The target is a DUF4440 domain-containing protein from Cytophagales, possibly a single domain of it.

Target sequence: MPTTATSIRDEIRRANDTFEASFARGDSAAIARLYTDGGVVLPTGMEPIQGTAGIQAFWQGAMEMGIKQVKLKTREVEELEDTAIELGNYTLFAGNGQQIDQGKYMVVWKEQGGHWKLHQDIWNTNIPAAS

Starting nanobody (VHH), numbered sequentially along the chain: QVQLQESGGGLVQAGGSLRLSCAVSGSIPFFESLDWYRQAPGKQRELVASLIRGRSPNYADSVKGRFTITRDNAKNTVYLQMNSLKPEDTAVYYCHALNNLGFSSNFSKDYWGQGTQVTVSS

In silico complex, binder last:
Amino acid sequence: MPTTATSIRDEIRRANDTFEASFARGDSAAIARLYTDGGVVLPTGMEPIQGTAGIQAFWQGAMEMGIKQVKLKTREVEELEDTAIELGNYTLFAGNGQQIDQGKYMVVWKEQGGHWKLHQDIWNTNIPAAS
Amino acid sequence: QVQLQESGGGLVQAGGSLRLSCAVSGSIPFFESLDWYRQAPGKQRELVASLIRGRSPNYADSVKGRFTITRDNAKNTVYLQMNSLKPEDTAVYYCHALNNLGFSSNFSKDYWGQGTQVTVSS
Repeated sequence: MPTTATSIRDEIRRANDTFEASFARGDSAAIARLYTDGGVVLPTGMEPIQGTAGIQAFWQGAMEMGIKQVKLKTREVEELEDTAIELGNYTLFAGNGQQIDQGKYMVVWKEQGGHWKLHQDIWNTNIPAAS
Repeated sequence: QVQLQESGGGLVQAGGSLRLSCAVSGSIPFFESLDWYRQAPGKQRELVASLIRGRSPNYADSVKGRFTITRDNAKNTVYLQMNSLKPEDTAVYYCHALNNLGFSSNFSKDYWGQGTQVTVSS
């Protein structure tokens, strides 16, 4: 009898697909629900933003700045019992399809209510600052 | 849908004071900077005062010691207190906001108010 457990990498890919789709349709509330209740985003140059309302406002702000599409590419996943650590690359696009940022991220994933969710989310750009 | 609306401009005698207000509305609760610019007739728009996140307020040399920029987070409003006004301060004053949101520094979005006229008579 074959016993196949869904790998954590497959579950993370599905969650990242949902993140991408929700972003493409401008649904910041759906994106915020992908985080744990105590989730945090850690953007460069600002204090941590914790919790569903703050995270929703942050991603809504990103959409209003003109980011219309996000692509996420998982590089590595390490599973540690009830926690997973994802390393990946992101690419951001404007509404005309122009690439406007590219970088890397690390996400700590936790299981909440039977679903793997983003718990800690940090990223930074690969694009050097203009001198 | 960020919107900036200035108020508080008007006519004032040299040596007088005015306080400009900029009401910030919309869905974004955080900005990299909140600024005041001014533009006199026939001149380029110039930075007057700036509140950059995590830094002390910054001022143009021509207004240091006379102007003060502040923010009231509860009212989501930015102020410019202008003291010891001179005829050279006559300009349209614009509220400005800049978002970077922690992405590439070459990717930012700025927002401008419609401006408020300040006229300083000699």

Every structure and effect on binding described here was computed, not measured.

## Step 1: F30L and S104A

The starting nanobody served as the reference. Its F30, in CDR1, lay against target M46, I49 and F58, while S104, in CDR3, touched target D101 and I127 and made a backbone hydrogen bond to D101. With both swaps, predicted binding was weaker. The model could not place the variant reliably, so neither the smaller ringless side chain nor the missing hydroxyl could be singled out.

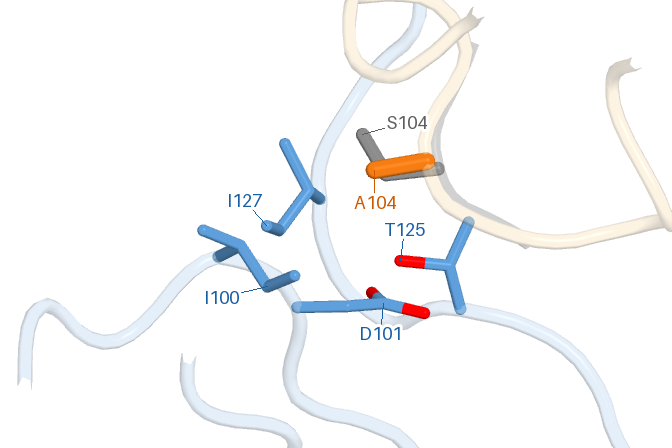
S104A beside target I100, D101, T125 and I127, with the old side chain gray, the new one orange and target residues blue. Throughout, dashed lines are the polar contacts of just the one model drawn; a bond that most other predictions lack is treated as absent in the text.

## Step 2: P29A and F30V

Both swaps fell in CDR1, where P29 rested on target A57 and F30 met target M46, I49 and F58. The variant was less likely to bind, by the model, and was dropped. Its position on the target was uncertain. Losing proline may have loosened the loop, or valine may have been too short to reach the hydrophobic patch.

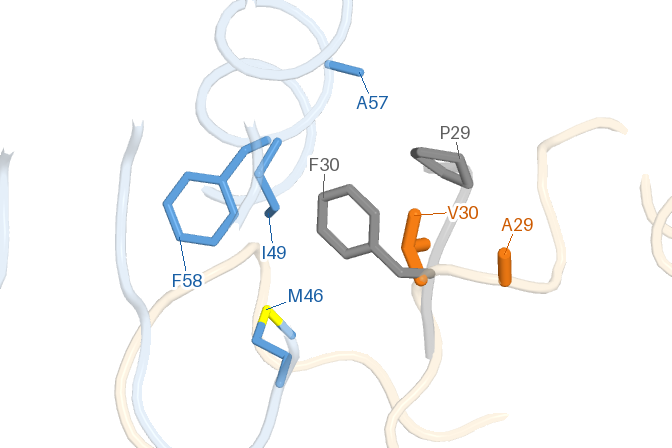
P29A and F30V laid onto the reference pose, near target M46, I49, A57 and F58.

## Step 3: F30Y

This swap added a hydroxyl to the ring that touched target M46, I49 and F58. Predicted binding was about the same, and the reference stayed. Y30 kept only M46. The nanobody also lost hydrogen bonds from S27 to target E64 and from G102 to target W123, along with R53's contact with M46. Its K109 gained a hydrogen bond to the E64 backbone, which may have offset some of this.

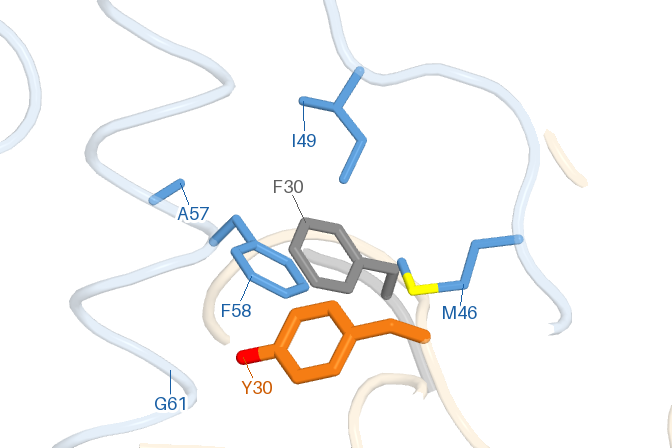
F30Y with target M46, I49, A57, F58 and G61.

## Step 4: I28K and L101W

In CDR1, I28 touched target G61. In CDR3, L101 sat against the target helix at F58, G61, A62 and M65. The pair was predicted to diminish binding and was not kept. No dependable pose emerged. Tryptophan may have been too bulky against the helix, and lysine brought a charge to a nonpolar contact, but the effects could not be separated.

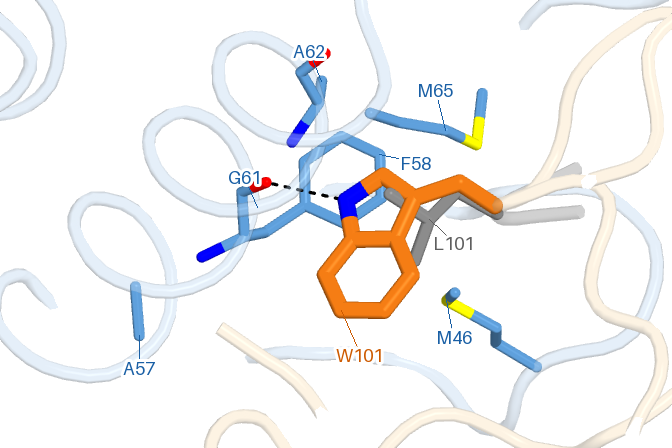
L101W among target M46, F58, G61, A62 and M65.

## Step 5: F30L and N99M

F30 still contacted target M46, I49 and F58, and the polar N99 in CDR3 lay against target M65. This variant was more likely to bind, by the model, and became the reference.

L30 touched only F58, while M99 reached both G61 and M65. Nanobody R53 gained a hydrogen bond to the backbone of target G45, and I28 lost contact with G61. A flexible, nonpolar methionine plausibly suited this helix face better than an amide, although neither swap was tried alone.

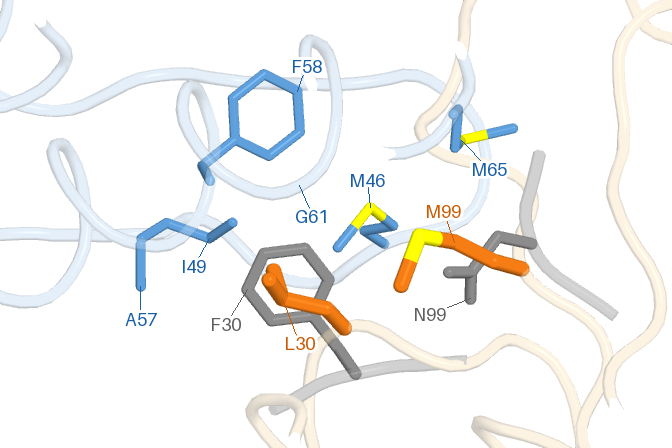
F30L and N99M with target M46, I49, F58, G61 and M65.

## Step 6: Y111F

Y111, at the end of CDR3, only grazed target E64 and M65. Removing its hydroxyl was predicted to boost binding, and the swap was carried forward. F111 itself just brushed E64. However, the backbones of nanobody Q1 and V2 now formed hydrogen bonds to E64, and L101 reached target M46. The benefit was probably indirect, through a small shift in how the nanobody sat.

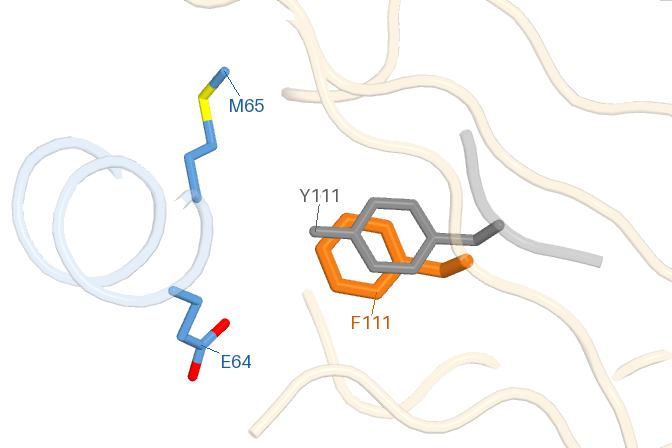
Y111F next to target E64 and M65.

## Step 7: L101H and F103Y

L101 contacted target M46, F58, G61, A62 and M65. F103 sat in a largely hydrophobic pocket formed by target F58, W59, A62, I67, L92 and W123, with D101 alongside. Predicted binding was much weaker, so the reference stood. The model found no convincing placement. Both swaps put polar groups into mostly nonpolar surroundings, where shedding water would probably be costly.

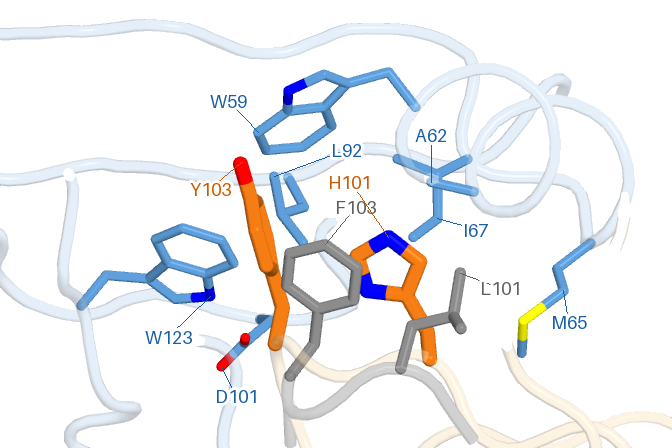
L101H and F103Y with target W59, A62, M65, I67, L92 and W123.

## Step 8: S104G and N106L

S104 touched target D101 and bonded to it through the backbone, and N106 made a hydrogen bond to the backbone of target A130. By the model, the variant was far less likely to bind, and it was set aside. Its pose was unresolved. Glycine may have made CDR3 too flexible, and a leucine side chain cannot form hydrogen bonds, but either cause remained a guess.

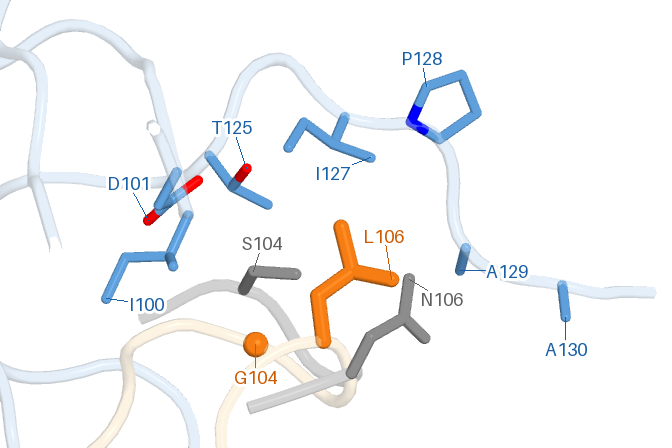
S104G and N106L near target D101, I127, A129 and A130.

## Step 9: S104A and S108K

S104 had the same contact and backbone hydrogen bond with target D101, while S108, also in CDR3, skimmed target M65. Predicted binding was stronger, and the variant became the reference.

A104 still touched D101 but without the hydrogen bond, and K108 remained marginal to M65. Hydrogen bonds from G102 to target W123 and from N106 to target A130 also disappeared, so the contacts did not explain the gain. F30L and S104A, unfavorable together in step 1, were now both in the reference, suggesting that their effect depended on the other swaps.

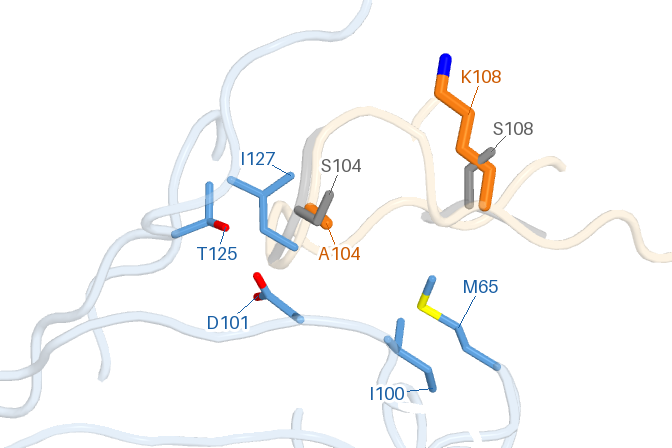
S104A and S108K with target M65, I100, D101 and I127.

## Step 10: G102N

G102, between L101 and F103 in CDR3, made only glancing contact with target T44. The swap was predicted to diminish binding sharply and was discarded. The variant could not be positioned with confidence. Glycine may have allowed a backbone turn that aimed its two neighbors at the target, or there may have been no room for a side chain.

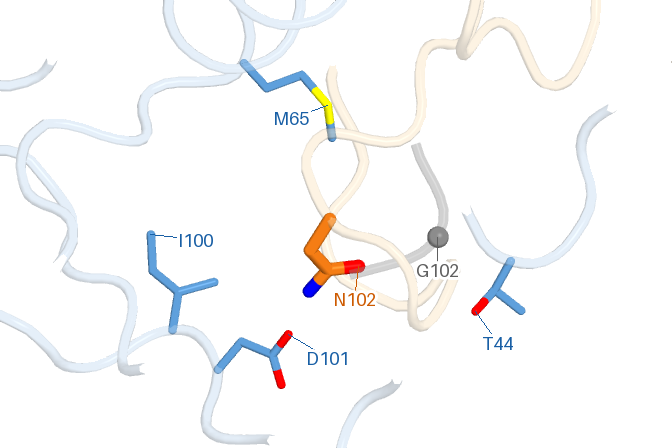
G102N laid onto the reference pose, near target T44, M65, I100 and D101.

## Step 11: R53Q and M99F

R53, in CDR2, lay along target M46 and hydrogen-bonded to the G45 backbone. M99 covered target G61 and M65. The model made this variant much less likely to bind, leaving the reference unchanged. No reliable complex was obtained. Glutamine may have been too short to replace arginine, or a rigid ring may have fitted the helix poorly.

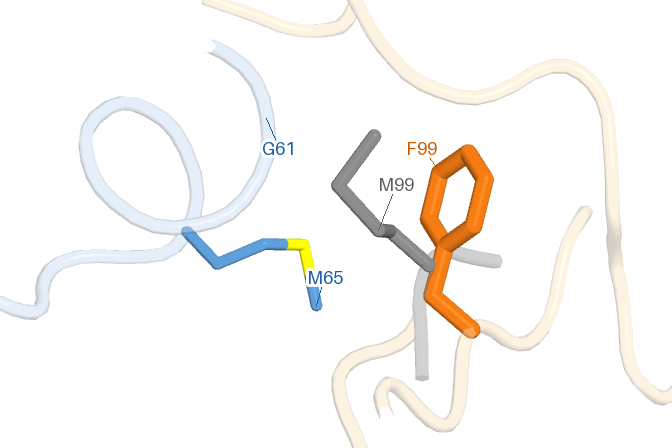
M99F facing target G61 and M65.

## Step 12: L101I and F111I

L101 spanned target M46, F58, G61, A62 and M65, whereas F111 hardly reached target E64. With isoleucine at both positions, predicted binding was far weaker, and neither swap was kept. The placement was uncertain. Position 101 had much more contact to lose and seemed the likelier cause, though step 6 had shown that position 111 could matter too.

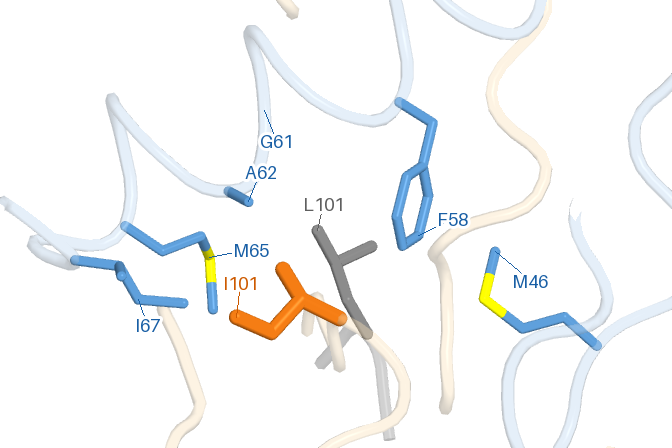
L101I with target M46, F58, G61, A62 and M65.

## Step 13: M99I

M99 lay across target G61 and M65. This single swap was predicted to diminish binding greatly, so methionine stayed. I99 retained M65 but missed G61. Elsewhere, L30 traded target A57 for M46, V2 no longer nestled against target E64, and R53 lost its hydrogen bond to target G45. Hydrophobicity alone was evidently not enough, and methionine's unbranched reach probably helped seat the nanobody.

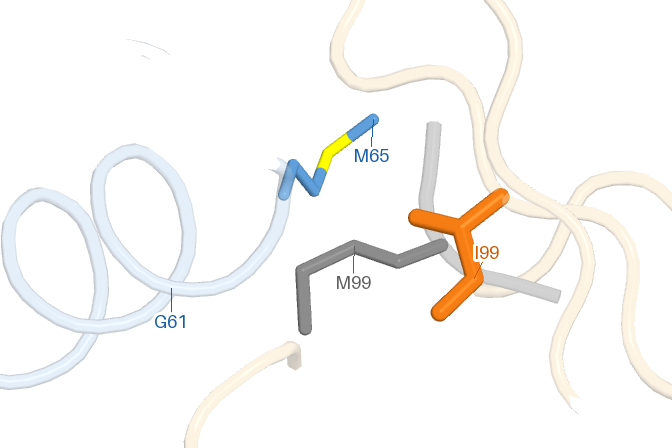
M99I beside target G61 and M65.

## Step 14: M99F and F107M

M99 touched target G61 and M65, and F107, further along CDR3, leaned on target M65, I67 and I100. The variant was far less likely to bind, by the model, and was dropped. It had no trustworthy pose. M99F had also featured in step 11, which cast suspicion on that ring, but losing the broad aromatic face of F107 could have contributed.

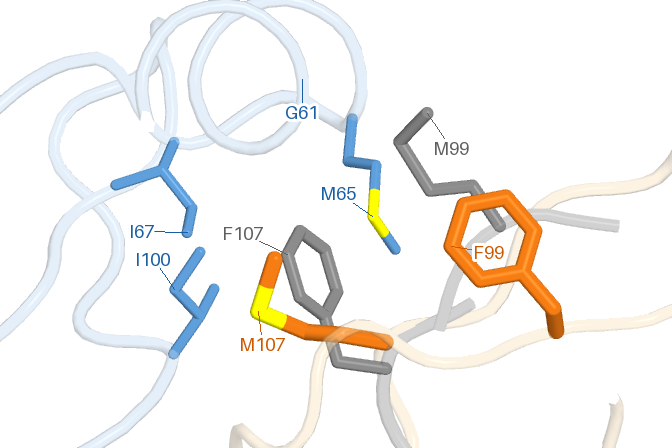
M99F and F107M with target G61, M65, I67 and I100.

## Step 15: F103I and K109G

F103 filled the pocket of target F58, W59, A62, I67, L92 and W123. K109, in CDR3, lay against target M65 and hydrogen-bonded to the E64 backbone. Predicted binding became much weaker, and the reference was retained.

I103 touched target I67, L92 and D101 but lost A62 and all the aromatic partners. G109 scarcely met M65 and made no bond to E64. Q1 and V2 also lost their E64 hydrogen bonds and L101 left target M46, while F107 picked up target G66. An underfilled pocket and a looser hold on the helix were both plausible causes.

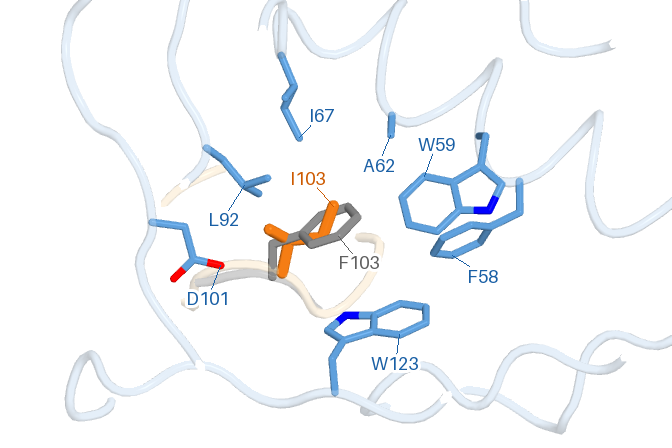
F103I among target F58, W59, A62, I67, L92, D101 and W123.

## Step 16: L101I

The leucine contacting target M46, F58, G61, A62 and M65 was exchanged for its isomer, this time alone. The swap was predicted to diminish binding severely and was not adopted. The model could not settle on a pose. Isoleucine branches closer to the backbone, so shape was the likely problem. This swap alone could have accounted for step 12.

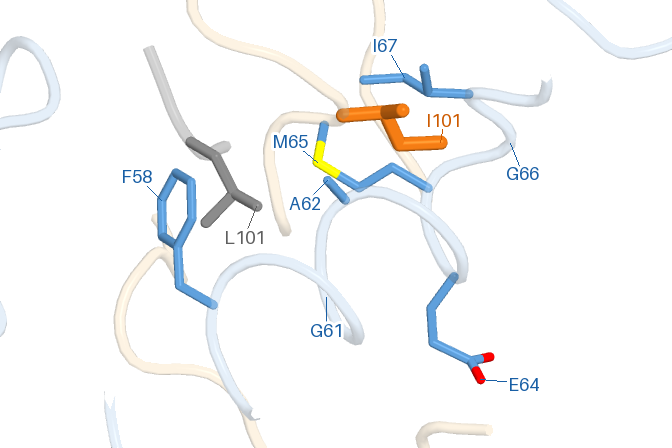
L101I laid onto the reference pose, near target F58, G61, A62 and M65.

## Step 17: L101M and F103Y

L101 again began against target M46 and the helix from F58 to M65, with F103 in the pocket bounded by target W59, I67, L92 and W123. By the model, the variant was much less likely to bind, and the reference held. No credible placement was found. As in step 7, tyrosine's hydroxyl may have been unwelcome in the pocket, though methionine may also have failed to match leucine's shape.

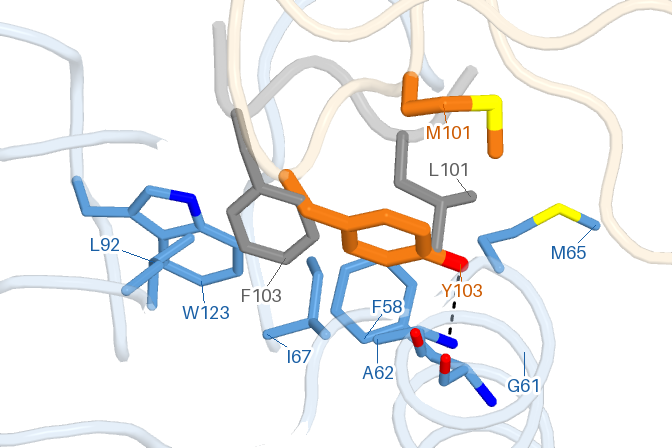
L101M and F103Y with target F58, A62, M65, I67, L92 and W123.

## Step 18: L30K and F107Y

L30 rested against target A57 and F58, and F107 against target M65, I67 and I100. Predicted binding was far weaker, and both swaps were discarded. The pose remained undetermined. Each swap introduced a charged or polar group at a hydrophobic contact, and either could have been responsible.

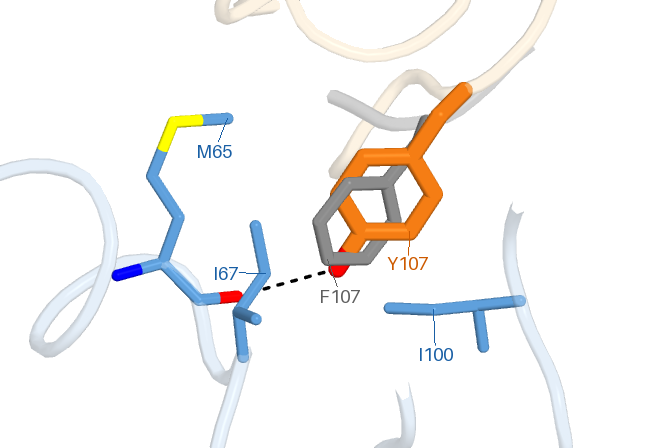
F107Y next to target M65, I67 and I100.

## The resulting design

The best design overall came from step 9 and carried F30L, N99M, S104A, S108K and Y111F. Its predicted binding was far stronger than that of the starting nanobody, with moderate confidence in the modelled interface.

Final sequence: QVQLQESGGGLVQAGGSLRLSCAVSGSIPLFESLDWYRQAPGKQRELVASLIRGRSPNYADSVKGRFTITRDNAKNTVYLQMNSLKPEDTAVYYCHALMNLGFASNFKKDFWGQGTQVTVSS

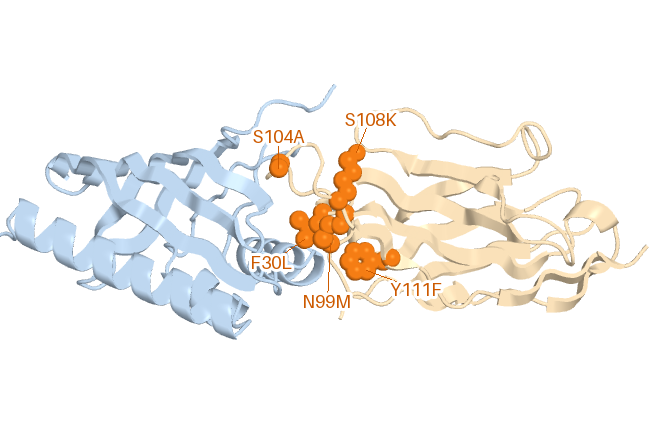
The whole final complex, with the target pale blue, the nanobody pale orange and side chains that differ from the start as orange spheres.

## What the predictions favored

The predictions favored a hydrophobic CDR3 fitted closely to the target helix from A57 to M65 and the adjoining pocket. Single swaps gave the clearest evidence: flexible methionine at 99 and leucine at 101 each beat isoleucine, glycine at 102 beat asparagine, and phenylalanine at 111 beat tyrosine. Phenylalanine at 103 filled the pocket near target W59 and W123, and another at 107 covered target M65, I67 and I100, although both were only changed in pairs.

Around this core, the favored design had nonpolar L30 against target A57 and F58, and small A104 against target D101. Long, polar R53 and K109 bonded to the target backbone at G45 and E64, and the nanobody's N-terminal backbone also held E64.

The swaps to avoid were isoleucine at 99 or 101 and asparagine at 102. On the less certain evidence of pairs, the predictions also disfavored rings at 99 or 101, a smaller side chain at 103, and polar or charged groups at 101, 103 or 107.